Scientist: How can an antibody grip a mostly helical surface where aromatic rings lie among polar and charged side chains? That is the problem posed by a YgjP-like metallopeptidase domain-containing protein from the Parcubacteria group.

The target sequence is: MSEIKIILKRVRRSRHLRLSIGADGSVLLTRPFWVSEKAARYFLHTKADWLKAQWQKGRASDDNYFRRGGREDYLRNKEKARALVVPRLDYFNQFYNFKFRRLSIRDQRSRWGSCSRNGGLNFNYRLVFLPPNLADYLIVHELCHLGEFNHSPAFWKLVARTIPDYENRRRLLRKL

The starting antibody Fv is: VH: QVQLQESGPGLVAPSQSLSITCTVSGFSLTKYAVNWVRQPPGKGLEWLGMITQRGDPTYNSALKSRLSISKDNSKSQVFLKMNSLHTDDTARYYCARFNKGSMDYWGQGTTLTVSS VL: DIVLTQSPASLSASVGETVTITCRASGNIYNFLAWYQQKQGKSPQLLVYYASKLADGVPSRFSGSGSGTQYSLKINSLQPDDFGSYYCQHATPHYMTFGGGTKLEIK

Structure prediction before any mutation:
């Protein structure tokens, strides 16, 4: 059941083999199109001990969820994240009726999302790997910034309209 | 034009199961949640449950053990199933589109009578 | 869960009168309240959402107001077509609830 997912991908602009750990813990190996799959699999094999060490290191209590991933992981998951966020945002906005100008999926290293003063909503692609109730909280959090820009008591009253247990969800997010 | 229409069995014996189909047109089930509401004769409205755009159902807690709500997006149909029927389940059953925190379009309803 | 209490349970009025129906919530619902009209033998129809916004096609003689736990539906200059039952409603992602209803009858 808990199987490490390995993804082999040929990238047109790549000039060398690149190995990385995705936000969901998958192992991504990208290769130039002149590198055969056989050569890429041999390279992966030579890195097995390194991967095991990185995997064990990533399970430490001080692990930062934003440390994993990267540009290739973002590009691979961006549309999946959009497909999750848009319907949930539309659903929750039925309870708020806020207007926004745009929605963007980003590779942010320090935050789950943001709301610009001109009505842009931004979400970290990594939320696609969260439990649905935590992803929902993050979506509602940014949506409510359209009504209250600061984290005032009025802001939290807005969040509570659809997520009354937001304090528990914040606590769970800190434990990731 | 937005339209919802319920179809069901009409008359069912106690202890049996109910299955009602809501057929929608003029909107997509991937864009709007749908609610089920019933009204016993001469009584008020009672919410039964909702199914979201994503297909996640939520149920009236008092009835949750007997209810199942599902949908088929490709057929534009939402399904209500209720087990272990009682005479108290006699009511008119509605489906309604959820929008802006409310139900902006309702079906005509279908009457279920539970009688031995 | 929030409980909605409507009053009065029934009301008699003449054409041309102004009536007010109230809905009290057991806790703050932050203006997230709708009003419905149900004529005899018909499906409910949305009148007001977000406490005060009229649904499309609803005459301006209908108005909703309120905040916190106290909400009202006002009908100015009653018409013959306005007689029937009225319900308030509150929704969250976890549940939906209706008031008990107010029957508006012709005097």
């Amino acid at each position: 059941m808990s199987e490490i997912k390995i993804i082999l991908k040929r990238v047109r602009r790549s000039r060398h083999l690149r190995l990385s750990i995705g936000a969901d813990g998958s192992v991504l190996l990208t290769r130039p199109f002149w590198v055969s799959e056989k050569a890429a699999r041999y390279f992966l094999h030579t890195k097995a001990d390194w991967l095991k060490a990185q995997w064990q290191k990533g399970r430490a209590s001080d692990d930062n969820y934003f440390r994993r991933g990267g540009r290739e992981d973002y590009l691979r998951n961006k549309e999946k994240a959009r497909a999750l966020v848009v319907p949930r945002l539309d659903y929750f906005n039925q309870f708020y009726n806020f207007k926004f100008r745009r929605l963007s999926i980003r590779d942010q290293r320090s935050r789950w999302g943001s709301c610009s003063r001109n009505g842009g909503l931004n979400f970290n692609y990594r939320l696609v790997f969260l439990p649905p109730n935590l992803a929902d909280y993050l979506i509602v959090h940014e949506l409510c910034h359209l009504g209250e820009f600061n984290h005032s008591p009025a802001f939290w009253k807005l969040v509570a309209r659809t997520i009354p247990d937001y304090e528990n969800r914040r606590r769970l997010l800190r434990k990731l | 034009q937005v339209q919802l229409q319920e179809s069901g069995p009409g008359l069912v014996a106690p202890s049996q199961s109910l299955s009602i189909t809501c057929t929608v047109s003029g909107f997509s089930l991937t864009k709007y949640a749908v609610n089920w509401v019933r009204q016993p004769p001469g009584k008020g409205l009672e919410w039964l449950g909702m199914i979201t755009q994503r297909g996640d159902p939520t149920y009236n807690s008092a009835l949750k053990s007997r209810l199942s709500i599902s949908k088929d997006n490709s057929k534009s149909q939402v399904f209500l199933k209720m087990n272990s029927l009682h005479t108290d389940d006699t009511a008119r059953y509605y489906c309604a589109r959820f929008n802006k925190g409310s139900m902006d379009y309702w079906g005509q309803g279908t009457t279920l009578t539970v009688s031995s | 869960d929030i409980v909605l209490t409507q009053s009065p349970a029934s009301l008699s009025a003449s054409v041309g009168e102004t009536v007010t129906i109230t809905c009290r919530a057991s806790g703050n619902i932050y203006n997230f309240l709708a009003w419905y009209q149900q004529k005899q033998g018909k499906s409910p129809q949305l009148l007001v959402y977000y406490a005060s916004k009229l649904a499309d096609g609803v005459p301006s003689r209908f108005s909703g107001s309120g905040s916190g736990t106290q909400y009202s539906l006002k009908i100015n200059s009653l018409q013959p077509d306005d007689f029937g039952s009225y319900y308030c409603q509150h929704a969250t992602p976890h549940y939906m609830t209706f008031g008990g209803g107010t029957k508006l009858e012709i005097k």

Colleague: Every structure and outcome here comes from computation, with nothing measured by experiment. H: and L: mark the antibody's heavy and light chains, and target residues have no prefix. Numbering runs sequentially along each chain. Each round edits the working design, the best so far, and is compared with it.

Scientist: What does A to G at position H:33 do?

Colleague: It ranks worse, so alanine stays. This CDR-H1 residue has no steady target contact, and the variant cannot be placed reliably. Glycine may loosen the loop, but the contacts offer no explanation.

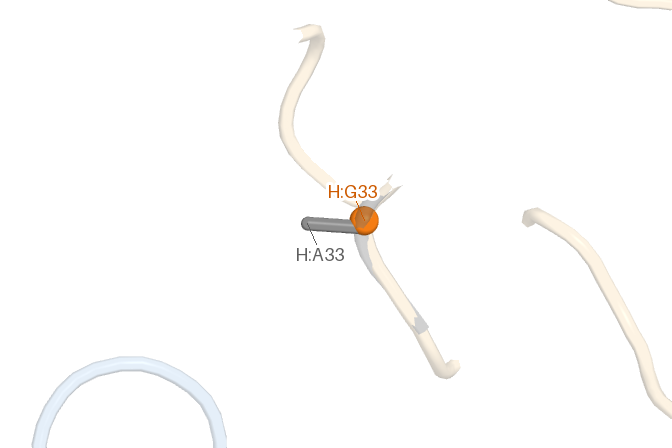
A to G at position H:33 is overlaid on the earlier pose, with old side chains gray, new ones orange and target residues blue, though none is near enough to appear here. Each close-up shows one of several predicted models, with close polar atoms joined by dashes; the discussion ignores those that don't recur across predictions.

Scientist: What about Y to W at position L:30, A to I at L:91 and P to K at L:93?

Colleague: Together they rank far worse and are dropped. L:Y30 in CDR-L1 rests against K157 and makes a backbone hydrogen bond to R161. In CDR-L3, L:A91 grazes F95, while L:P93 nestles among Y91, F92, F95 and T162. Lysine's charge may suit that aromatic patch poorly, but the new pose is uncertain and no edit is isolated.

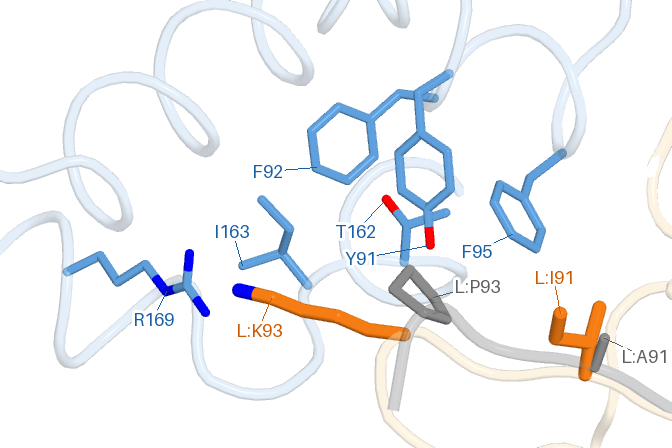
P to K at position L:93 and A to I at L:91 are overlaid on the earlier pose near Y91, F92, F95 and T162.

Scientist: And F to V at position H:98?

Colleague: That is predicted to be severely damaging, so phenylalanine remains. Its ring, in CDR-H3, lies against Q94 and F95. Valine gives no dependable pose, plausibly because it is too short to supply that packing.

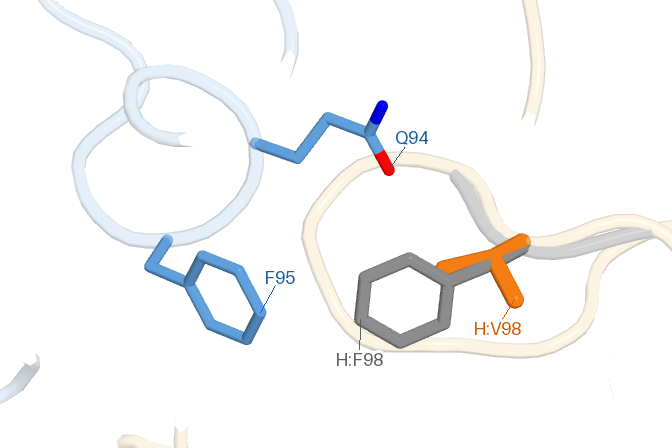
F to V at position H:98 is overlaid on the earlier pose beside Q94 and F95.

Scientist: How about N to T at position H:99, Y to D at L:50 and A to E at L:91?

Colleague: The set ranks far worse and is discarded. The original contacts are light: H:N99 with Q94, L:A91 with F95, and L:Y50, in CDR-L2, with F95, Y96 and N97. Placing carboxylates near F95 could cost them their water, although without a reliable pose that is conjecture.

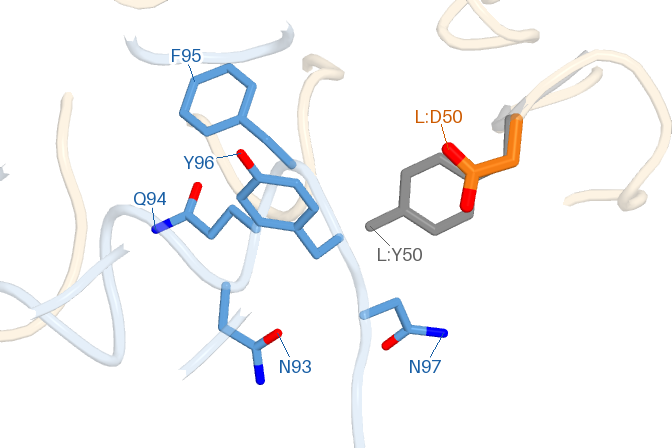
Y to D at position L:50 is overlaid on the earlier pose near F95, Y96 and N97.

Scientist: Suppose F to W at position H:98 comes with F to I at L:32 and P to H at L:93?

Colleague: The prediction is heavy damage, and none is kept. All the original side chains, including L:F32 in CDR-L1, press against F95. Reshaping them together may spoil the fit around that ring, but their replacements cannot be located with confidence.

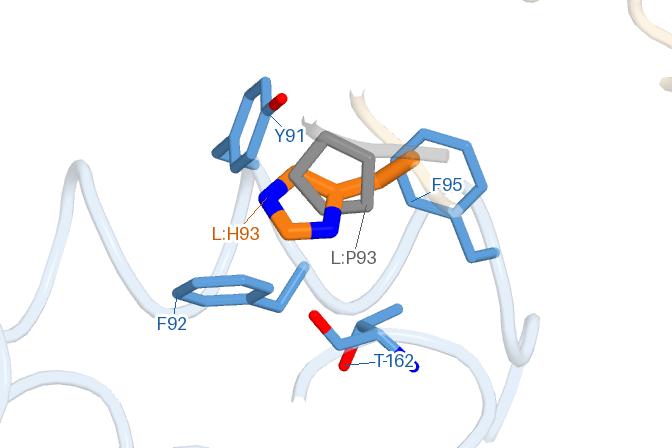
P to H at position L:93 is shown with Y91, F92, F95 and T162.

Scientist: What happens with K to D at position H:31?

Colleague: The charge reversal ranks worse, so lysine stays. H:K31 in CDR-H1 only brushes Q94, and the variant's pose is unresolved. So faint a contact doesn't explain the loss.

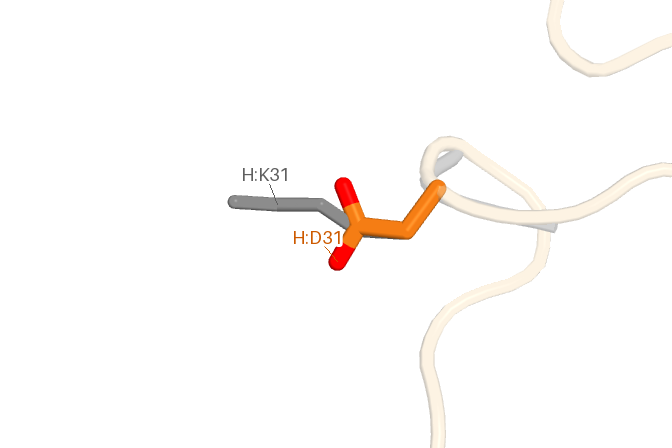
K to D at position H:31 is overlaid on the earlier pose, with no target residue close enough to draw.

Scientist: And Y to F at position L:50?

Colleague: It ranks far worse, leaving the working design unchanged. Tyrosine merely skims F95, Y96 and N97, yet removing its hydroxyl leaves no trustworthy pose. A hydrogen-bonding group may matter here, though these light contacts don't establish that.

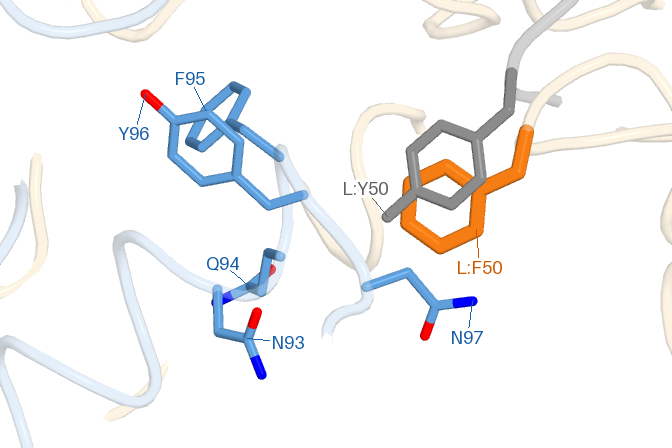
Y to F at position L:50 is shown beside F95, Y96 and N97.

Scientist: What about F to Q at position L:32?

Colleague: That ranks far better and becomes the working design. Phenylalanine sits against F95, whereas glutamine only grazes F95 and R161, and L:Y50 gains packing against R161. Perhaps a flexible, polar side chain suits the arginine's surroundings and lets its neighbour settle. An edit can give up contact of its own yet help the whole interface.

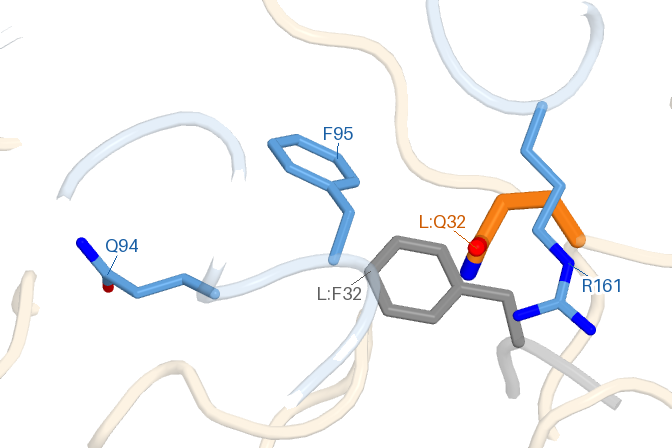
F to Q at position L:32 is shown with Q94, F95 and R161.

Scientist: From there, how do A to H at position H:33, Y to S at L:50 and P to V at L:93 fare?

Colleague: They are predicted to be very damaging and are set aside. In the working design, H:A33 and L:P93 now make backbone hydrogen bonds to Q94 and Y91, respectively. The proline also meets F92, F95 and T162. L:Y50 hydrogen-bonds to the backbone of F95 and Y96 and leans on both, as well as R161. The variant has no clear pose, and disturbing any of these could be responsible.

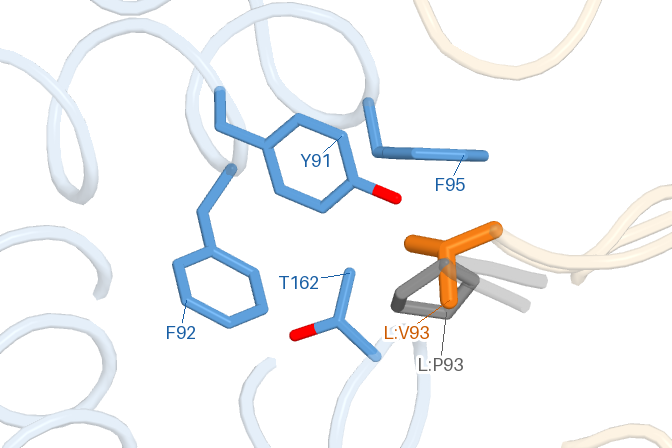
P to V at position L:93 is shown among Y91, F92, F95 and T162.

Scientist: What of F to N at position H:98, Y to W at L:30 and Y to F at L:50?

Colleague: This round ranks far worse, and nothing carries forward. It alters H:F98 against Q94 and F95, L:Y30 against A160 and R161, and the hydrogen-bonding L:Y50, leaving the pose uncertain. The L:50 edit is damaging alone in the starting design, so it may contribute, but the others could too.

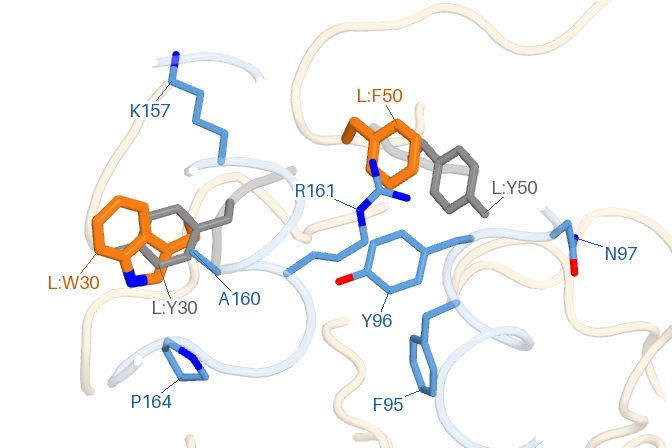
Y to W at position L:30 and Y to F at L:50 are shown with F95, Y96, A160 and R161.

Scientist: And N to D at position H:99?

Colleague: It is predicted to be tolerated, ranking about the same, so asparagine is retained. Asparagine lightly touches Q94 and N97, and aspartate just Q94. This CDR-H3 side chain seems peripheral enough to accept a negative charge.

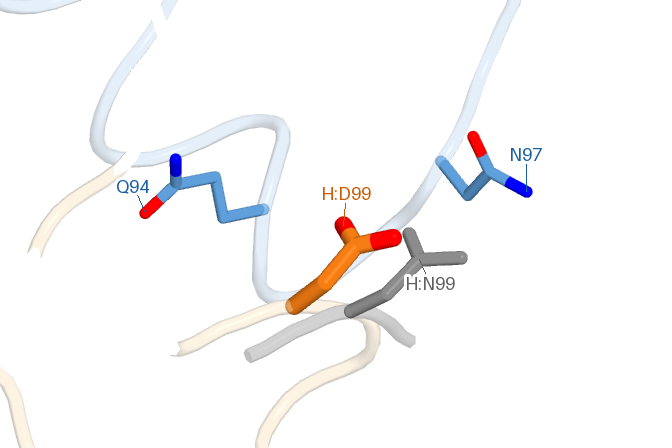
N to D at position H:99 is shown near Q94 and N97.

Scientist: How about M to F at position H:50, N to R at H:99 and Y to R at L:30?

Colleague: The combination ranks far worse and is left behind. In CDR-H2, methionine's packing against Y91 dwindles to a touch with phenylalanine. H:R99 only brushes Q94. L:R30 lies against R161, as tyrosine does, but brings like charges together.

The pose also shifts. H:K100 loses its backbone bond with Q94 and its contact with N97. H:R54 leaves P87 and gains a salt bridge with D136, but sits against positive R88. Repulsion and lost packing may both contribute.

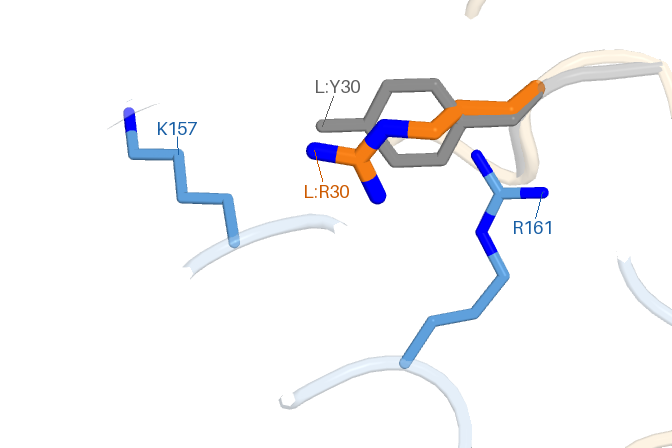
Y to R at position L:30 is shown near K157 and R161, with the old binder overlaid on the new pose.

Scientist: What follows from T to A at position H:52, T to D at H:58 and T to A at L:92?

Colleague: They are predicted to be advantageous, and all enter the working design. In CDR-H2, H:D58 hydrogen-bonds to Y91, where threonine has no steady contact, while H:A52 trades packing against Y91 for light touches on Y91 and Q94. L:92 in CDR-L3 stays marginal, now grazing only F95.

Elsewhere, H:R54 gains packing and a salt bridge with D90, and H:Q53 a backbone bond to Q94. The new polar contacts may outweigh losing H:M50's packing and the backbone bonds of H:G101 and L:P93, but no single edit earns the credit.

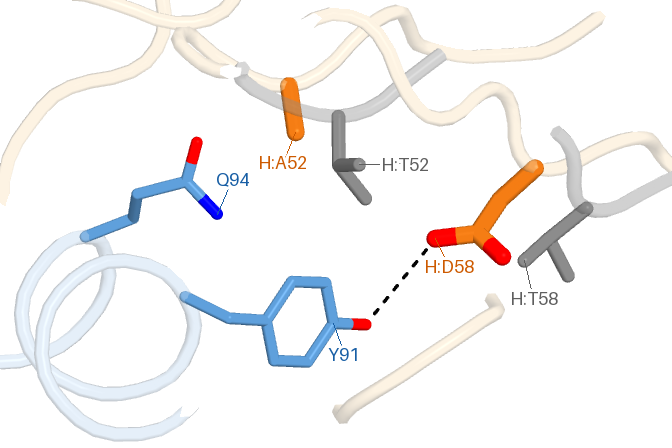
T to A at position H:52 and T to D at H:58 are shown with Y91 and Q94.

Scientist: And A to P at position H:52, D to Y at H:58 and Y to W at L:50?

Colleague: These rank better and are carried forward together. H:P52 fits against Y91 more closely than alanine. H:Y58 replaces aspartate's bond to Y91 with packing and hydrogen-bonds to R88. L:W50 loses tyrosine's hydrogen bond to R161 but keeps the one to F95's backbone, and lies against Y96, N97 and R161. Tryptophan, like tyrosine, can donate a hydrogen bond, which may be what phenylalanine lacks here.

H:M50's packing and the backbone bonds from H:A33 and H:G101 to Q94 return, while the previous round's gains at H:Q53 and H:R54 disappear. Each edit's share is unknown.

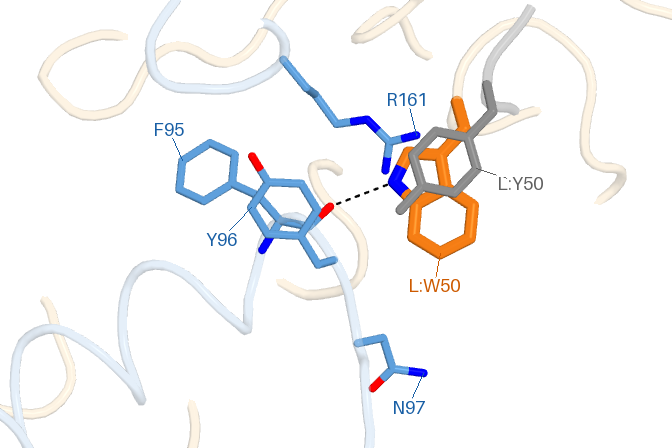
Y to W at position L:50 is shown with F95, Y96, N97 and R161.

Scientist: Which design is best overall?

Colleague: This one, carrying H:P52, H:Y58, L:Q32, L:W50 and L:A92. It ranks far better than the start, and its interface is predicted with confidence.

Its sequence is: VH: QVQLQESGPGLVAPSQSLSITCTVSGFSLTKYAVNWVRQPPGKGLEWLGMIPQRGDPYYNSALKSRLSISKDNSKSQVFLKMNSLHTDDTARYYCARFNKGSMDYWGQGTTLTVSS VL: DIVLTQSPASLSASVGETVTITCRASGNIYNQLAWYQQKQGKSPQLLVYWASKLADGVPSRFSGSGSGTQYSLKINSLQPDDFGSYYCQHAAPHYMTFGGGTKLEIK

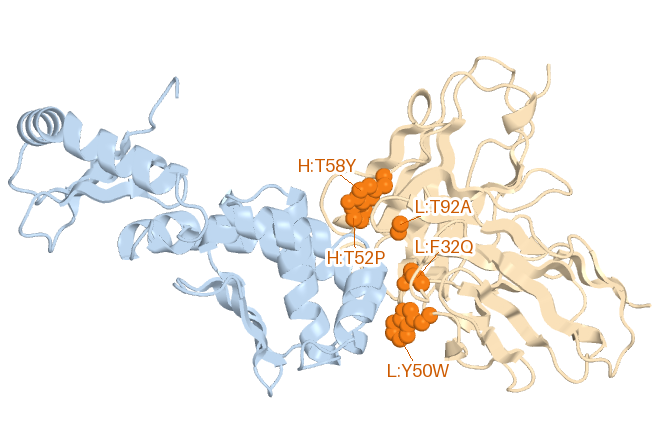
The final complex has the target pale blue and the binder pale orange, with side chains that differ from the start as orange spheres.

Scientist: So what does this target want from a binder?

Colleague: The predictions favor nonpolar and aromatic packing around its rings: H:M50, H:P52 and H:Y58 on Y91, H:F98 on F95, and L:P93 on F92 and T162. They also favor loops that offer Q94 backbone hydrogen bonds, here from H:A33, H:K100 and H:G101. Near R161, they prefer glutamine to phenylalanine at L:32, the clearest single gain, and an aromatic hydrogen-bond donor at L:50, while L:Y30 covers A160 and P164.

They argue against shrinking H:F98 to valine, removing the donor at L:50, and putting glycine at H:33 or aspartate at H:31. More tentatively, since those edits come only in groups, they discourage replacing L:P93, crowding F95 with charges, or setting a positive side chain beside R161.